The target is a protein from Enterococcus containing an RNA polymerase sigma-70 region 4 domain. The binding site is mostly helical, running along the long N-terminal helix of the sequence below and onto the shorter helices that follow.

Target sequence: MHKQKQLKGVIEELDQRVEKLEKEREEIIQLIDKFNGLNQRILKLKYVEGLTLESIADELGYSYSYIKNKHAEIMRMIRFTKRV

The starting design is a 65-residue minibinder with two helices: SNFSFKELMKILARLIRKKKQLKEVKKQLAYMKKLEKGGSDKEIEEGMAASHALLARIDEENAND

Every structure and every shift in binding described here comes from computation, not from experiment. Each variant is built on the current lead, meaning the best design so far, and compared with it. All swaps are in the binder.

## Variant 1: positions 5 and 8

Swapping F to M at position 5 and L to F at position 8 leaves predicted binding essentially unchanged. Both sit early in helix 1. Position 5 moves from target M77 to N39 and Q40, while the new ring at 8 keeps leucine's contacts with target F35, Q40 and L43 and adds I32. The starting design remains the current lead.

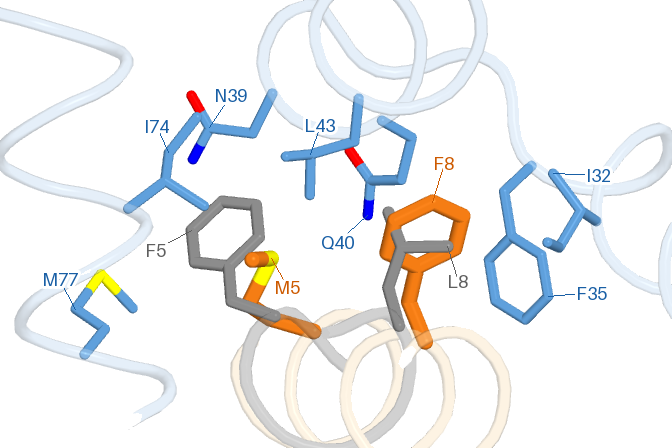
The swaps F to M at 5 and L to F at 8 near target F35, Q40 and M77, with old side chains gray, new ones orange and target residues blue. The close-ups each come from a single predicted structure, whose polar contacts are dashed; the text goes by what most predictions agree on, which may be fewer bonds.

## Variant 2: positions 14, 36 and 62

R to I at position 14, E to T at position 36 and N to W at position 62 come out about level in the prediction. Position 14 still rests on target I28. The shorter threonine keeps target L7 but loses K8 and I11, while the tryptophan in helix 2 reaches target E24. Gains and losses may cancel, and nothing is kept.

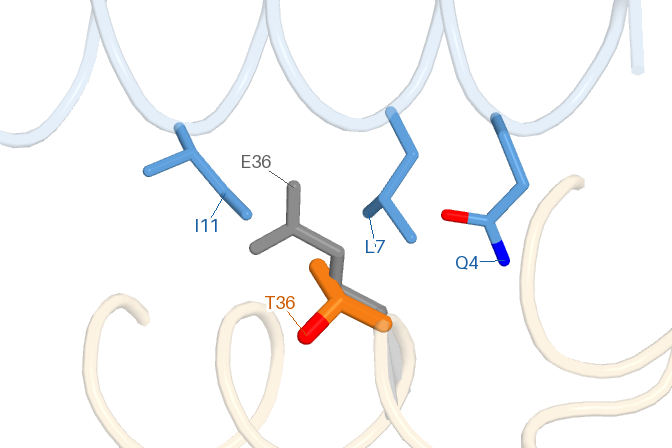
E to T at position 36, with target Q4, L7 and I11.

## Variant 3: positions 8 and 48

With L to K at position 8 and M to I at position 48, predicted affinity holds steady. Lysine stays against target F35 but gives up Q40 and L43. In helix 2, isoleucine preserves methionine's contacts with target Q6 and V10 and adds L7. The current lead stands.

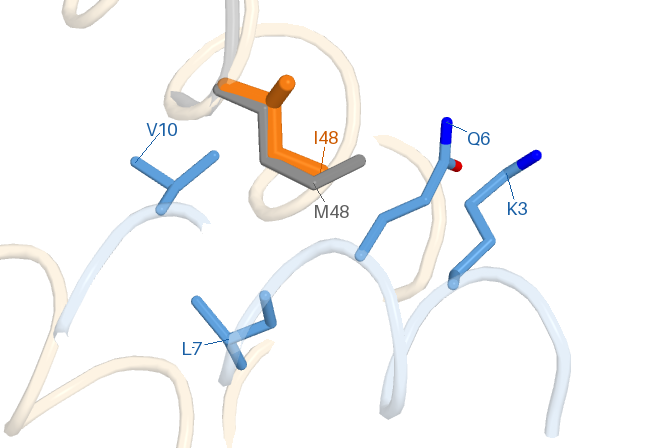
M to I at position 48, beside target Q6, L7 and V10.

## Variant 4: positions 11 and 48

I to F at position 11 and M to T at position 48 make no real difference to predicted binding and are dropped. Phenylalanine covers the same hydrophobic patch as isoleucine, target L31, I32 and F35, and threonine still meets target Q6 and V10. Both positions appear to accept some variation in size.

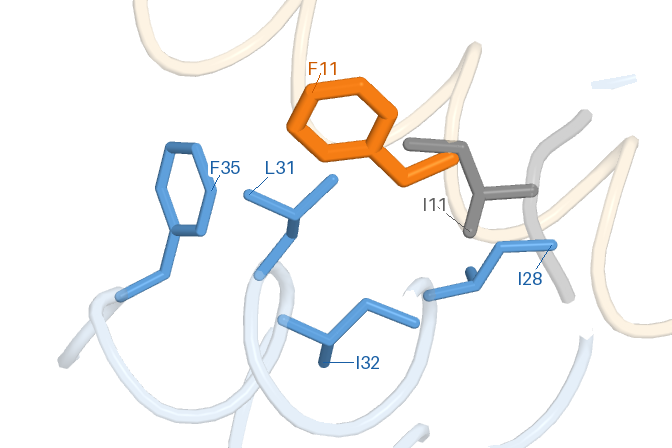
I to F at position 11, with target L31, I32 and F35.

## Variant 5: positions 8 and 12

Pairing L to K at position 8 with L to P at position 12 gives roughly unchanged predicted binding. This time the lysine has no lasting partner, and position 12 shifts from target I32 and L43 to Y47 and M75. Proline usually strains a helix, and the contacts do not clearly explain why it is tolerated here. Neither swap is retained.

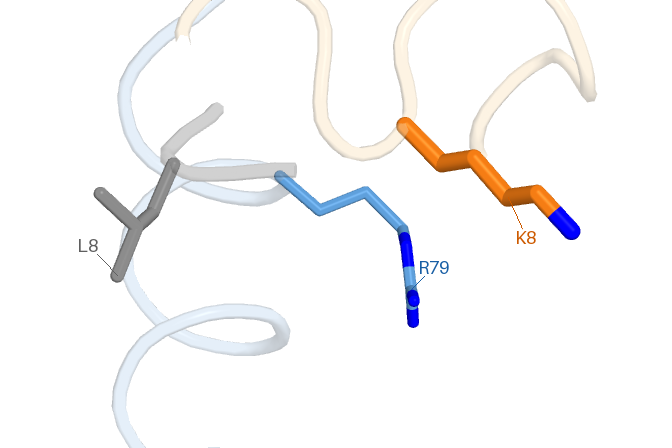
L to K at position 8, shown with target R79.

## Variant 6: positions 6 and 33

K to T at position 6 and K to F at position 33 are predicted to be about neutral, so the current lead stays. Position 6 loses only a glancing contact with target T81. At 33, the ring lies against target I11 as lysine did, and lysine's hydrocarbon stem may already supply enough nonpolar surface.

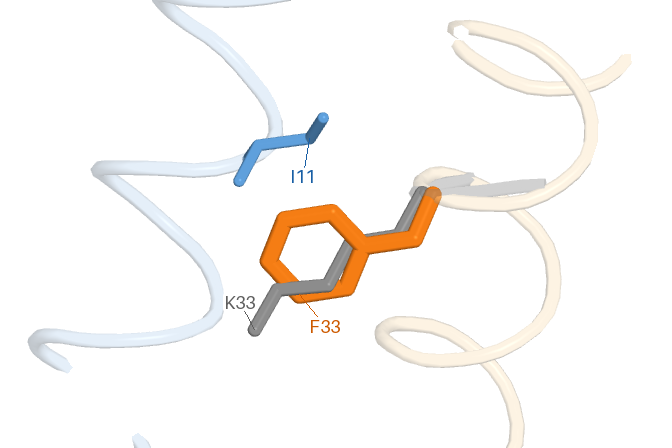
K to F at position 33, next to target I11.

## Variant 7: positions 25 and 44

Predicted affinity falls sharply with V to K at position 25 and I to L at position 44. The valine, in helix 1, nestles among target L14, R17 and V18. Lysine loses L14 and V18, touches L21 instead and brings its positive charge close to R17. Position 44 keeps its contact with target L7, so lost packing and repulsion at 25 are the likelier cause, though the swaps are not tested separately. Both are discarded.

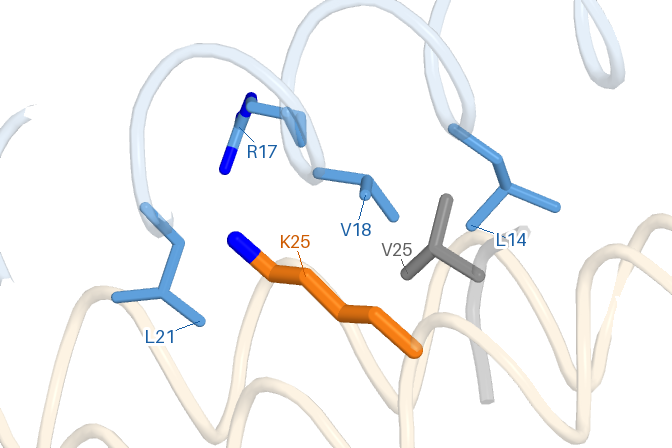
V to K at position 25, among target L14, R17, V18 and L21.

## Variant 8: positions 18, 19 and 46

K to N at position 18, K to F at position 19 and E to K at position 46 together come out ahead in the prediction. Position 18 trades a salt bridge with target E24 for a hydrogen bond to the backbone of L21, keeping I28 and adding R25. Position 19, previously without a steady partner, now sets a ring against target Y47, which binder L15 also reaches. Position 46 stays out of the interface.

Better coverage of that tyrosine is a plausible explanation, but no single swap can take the credit. All three enter the current lead.

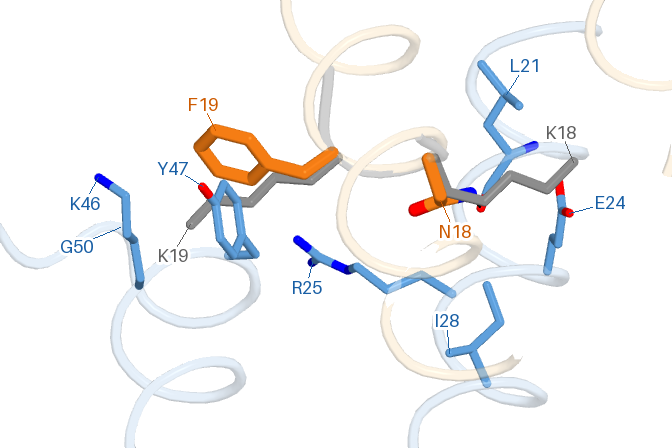
K to N at 18 and K to F at 19, with target L21, E24, R25 and Y47.

## Variant 9: positions 6 and 8

K to L at position 6 plus L to K at position 8 is predicted to improve binding, and both swaps carry forward. Leucine takes over the contact with target T81, while position 8 keeps target F35 and releases Q40. Nearby, binder F3 gains target K34 and binder L12 gains target F35. Lysine at 8 appears in two earlier neutral variants, so the benefit may depend on leucine at 6 or on the updated background.

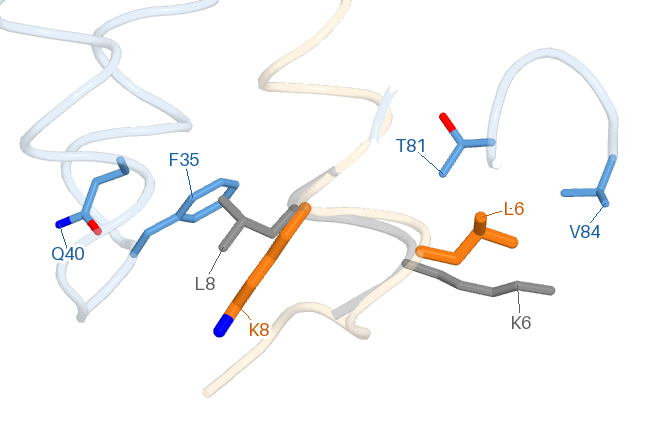
K to L at 6 and L to K at 8, with target F35, Q40 and T81.

## Variant 10: positions 26 and 58

Predicted binding barely moves with K to Y at position 26 and I to E at position 58. Tyrosine stays on target V18 but replaces the salt bridge to E22 with a hydrogen bond. Glutamate forms a salt bridge with target R17, which isoleucine only grazes. One ion pair may simply offset the other, and the variant is set aside.

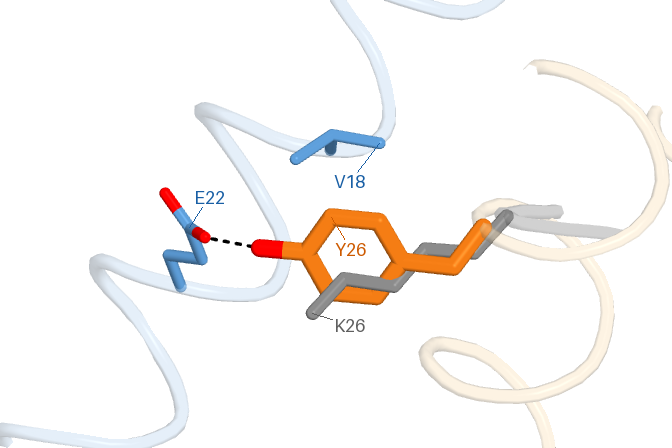
K to Y at position 26, beside target V18 and E22.

## Variant 11: positions 8, 44 and 48

K to M at position 8, I to V at position 44 and M to H at position 48 come out behind in the prediction. Position 8 moves from target F35 to Q40, and binder I11 and L12 lose F35 too. Valine keeps target L7 and adds K3, while histidine retains target Q6 and V10. Uncovering F35 could explain the decline, as could the more polar side chain at 48. The current lead is kept.

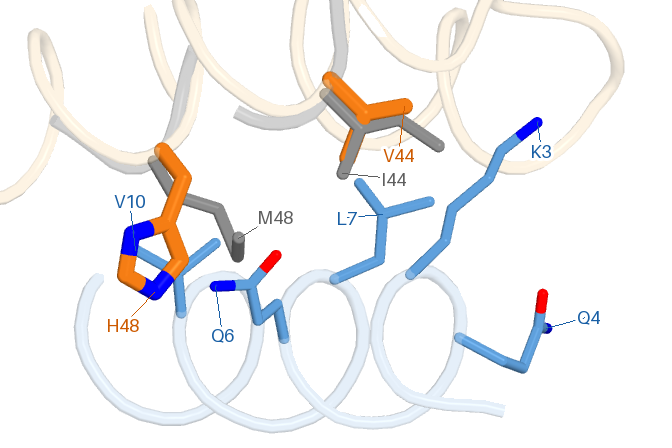
I to V at 44 and M to H at 48, with target K3, Q6, L7 and V10.

## Variant 12: positions 33 and 45

After K to M at position 33 and E to D at position 45, predicted affinity is about the same. Methionine replaces lysine against target I11, and aspartate, though shorter than glutamate, still forms the salt bridge with target K3. The main interactions survive, but neither swap is adopted.

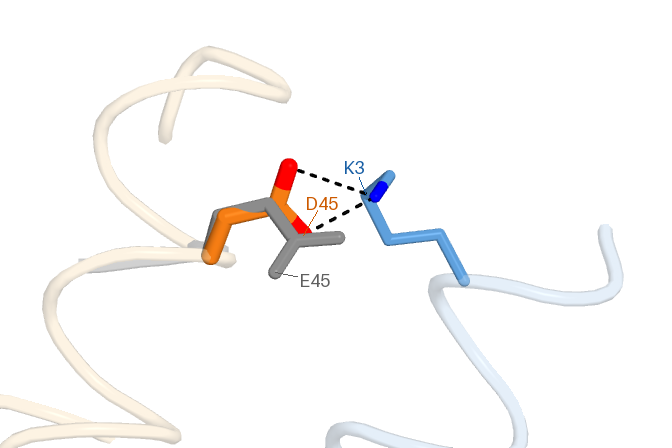
E to D at position 45, with target K3.

## Variant 13: positions 36, 44 and 45

E to Q at position 36, I to V at position 44 and E to D at position 45 roughly tie with the current lead in the prediction and are not kept. Glutamine touches target L7 and I11 just as glutamate does, suggesting that the charge is dispensable. Valine holds target L7 and adds K3, and aspartate maintains the salt bridge to K3. Valine at 44 now looks less likely to be the problem in variant 11.

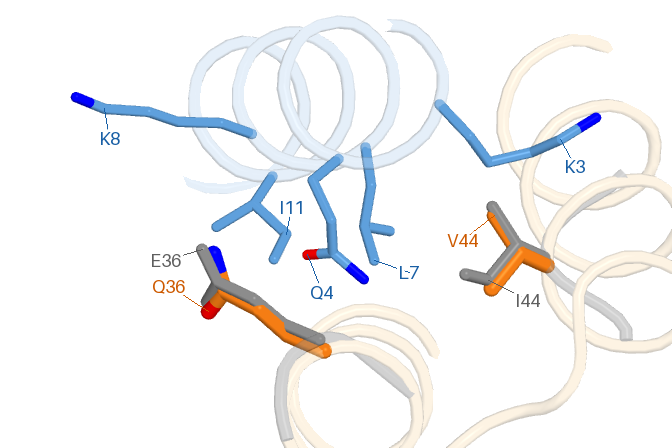
E to Q at 36 and I to V at 44, near target K3, L7 and I11.

## Variant 14: positions 15 and 19

L to P at position 15 and F to I at position 19 are predicted to destabilize the complex severely. The leucine spans a hydrophobic cluster of target I28, I32, L43, Y47 and V48, of which proline retains only I28 and Y47. Position 19 slips from target Y47 to V48, and binder F3 and F5 lose contacts as well. Proline lacks the backbone NH needed for helical hydrogen bonding, so distortion of helix 1 may compound the lost packing. The pair is rejected.

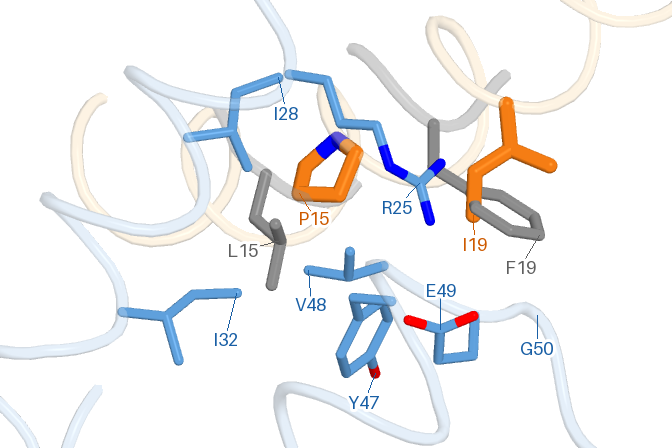
L to P at 15 and F to I at 19, with target I28, I32, Y47 and V48.

## Variant 15: positions 44, 55 and 59

I to R at position 44, L to M at position 55 and D to N at position 59 leave predicted binding much as it is. Arginine still lies against target L7. Methionine keeps target L14 and R17, adding E13 and a backbone hydrogen bond to R17. Perhaps balancing that, the salt bridge from 59 to target R17 becomes a hydrogen bond, and binder H52 loses its bond to target E13. None carries forward.

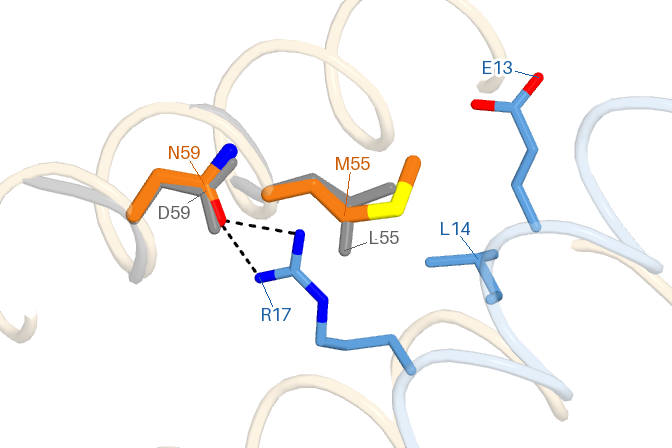
L to M at 55 and D to N at 59, with target E13, L14 and R17.

## Variant 16: positions 12 and 20

Predicted affinity rises with L to A at position 12 and K to A at position 20, making this the current lead. Leucine at 12 touches target I32, F35, Q40 and L43, whereas alanine meets L43 and I78. Position 20 has no steady contact either way, but neighboring binder F19 gains target G50. A smaller side chain may let helix 1 settle more comfortably, and alanine's preference for helices could help at either position.

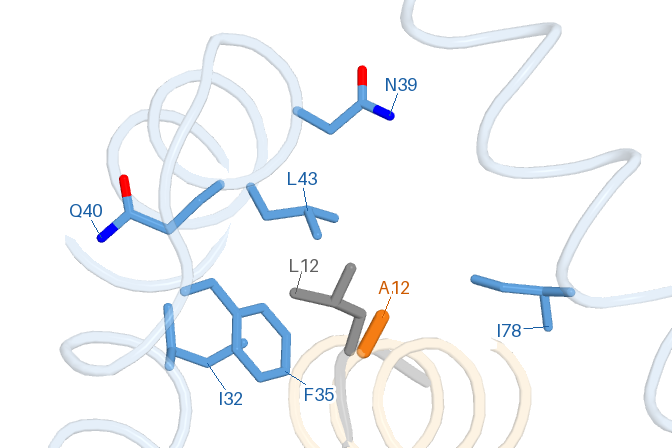
L to A at position 12, with target I32, F35, L43 and I78.

## Variant 17: positions 33 and 36

K to M at position 33 and E to H at position 36 have little effect on predicted binding. Methionine again rests on target I11. Histidine keeps target L7 and I11, adds K8 and hydrogen bonds to Q4. These extra contacts bring no evident gain, so the current lead stands.

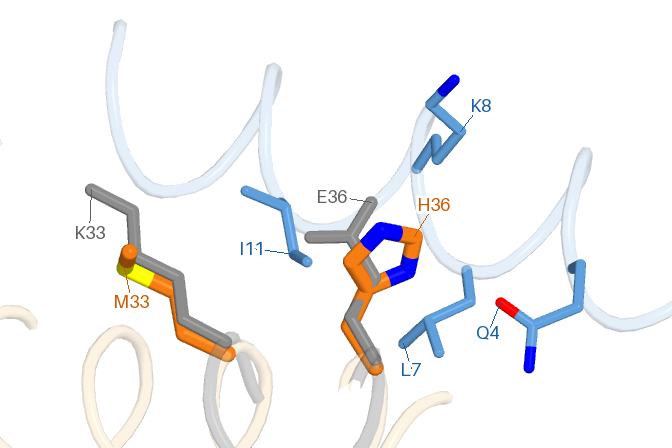
K to M at 33 and E to H at 36, with target Q4, L7, K8 and I11.

## Variant 18: positions 26, 29 and 48

K to E at position 26, L to R at position 29 and M to F at position 48 finish about even in the prediction and are left out. Position 26 loses target V18 and turns its salt bridge with E22 into a pairing of like charges. Arginine may compensate: it gives up target I11 but keeps L14, reaches V18 and forms a salt bridge with D15. Phenylalanine adds target L7 to Q6 and V10.

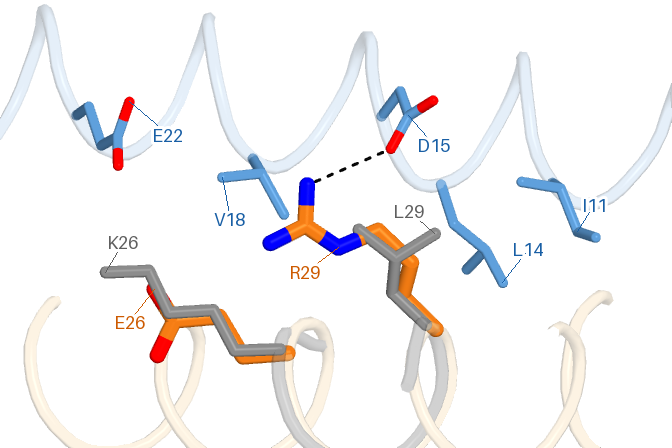
K to E at 26 and L to R at 29, with target L14, D15, V18 and E22.

## What the predictions favor

The best design overall is variant 16, which includes the swaps from variants 8 and 9 and comes out far ahead of the start in the prediction, with a confidently modelled interface.

Final sequence: SNFSFLEKMKIAARLIRNFAQLKEVKKQLAYMKKLEKGGSDKEIEKGMAASHALLARIDEENAND

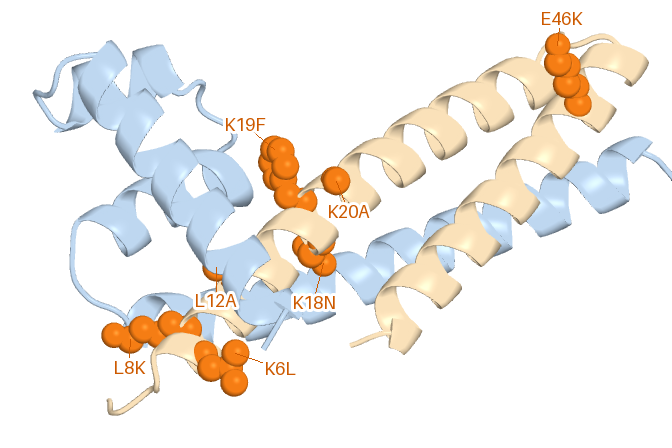
The final complex, with the target pale blue, the binder pale orange and side chains that differ from the start as orange spheres.

The predictions favor a long hydrophobic face on helix 1. Its apparent anchors are leucine at 15, in the cluster around target I32, L43 and Y47, and a compact nonpolar residue at 25, against target L14 and V18. The favored combinations put an aromatic ring at 19 on target Y47 with asparagine at 18, leucine at 6 with lysine at 8, and alanine at both 12 and 20. Because these arrive in groups, their individual contributions remain uncertain. Keeping target F35 covered, here by binder positions 3, 8 and 11, also seems useful.

Helix 2 adds packing at 44, 48 and 55, with acidic side chains at 45 and 59 facing target K3 and R17. This region, like positions 33 and 36, accepts several substitutions without a predicted gain. The changes to avoid are those found in the variants with reduced predicted binding: a positive charge at 25 beside target R17, proline at 15 together with loss of the ring at 19, and combinations that pull positions 8, 11 and 12 off target F35 with little new packing nearby to replace it.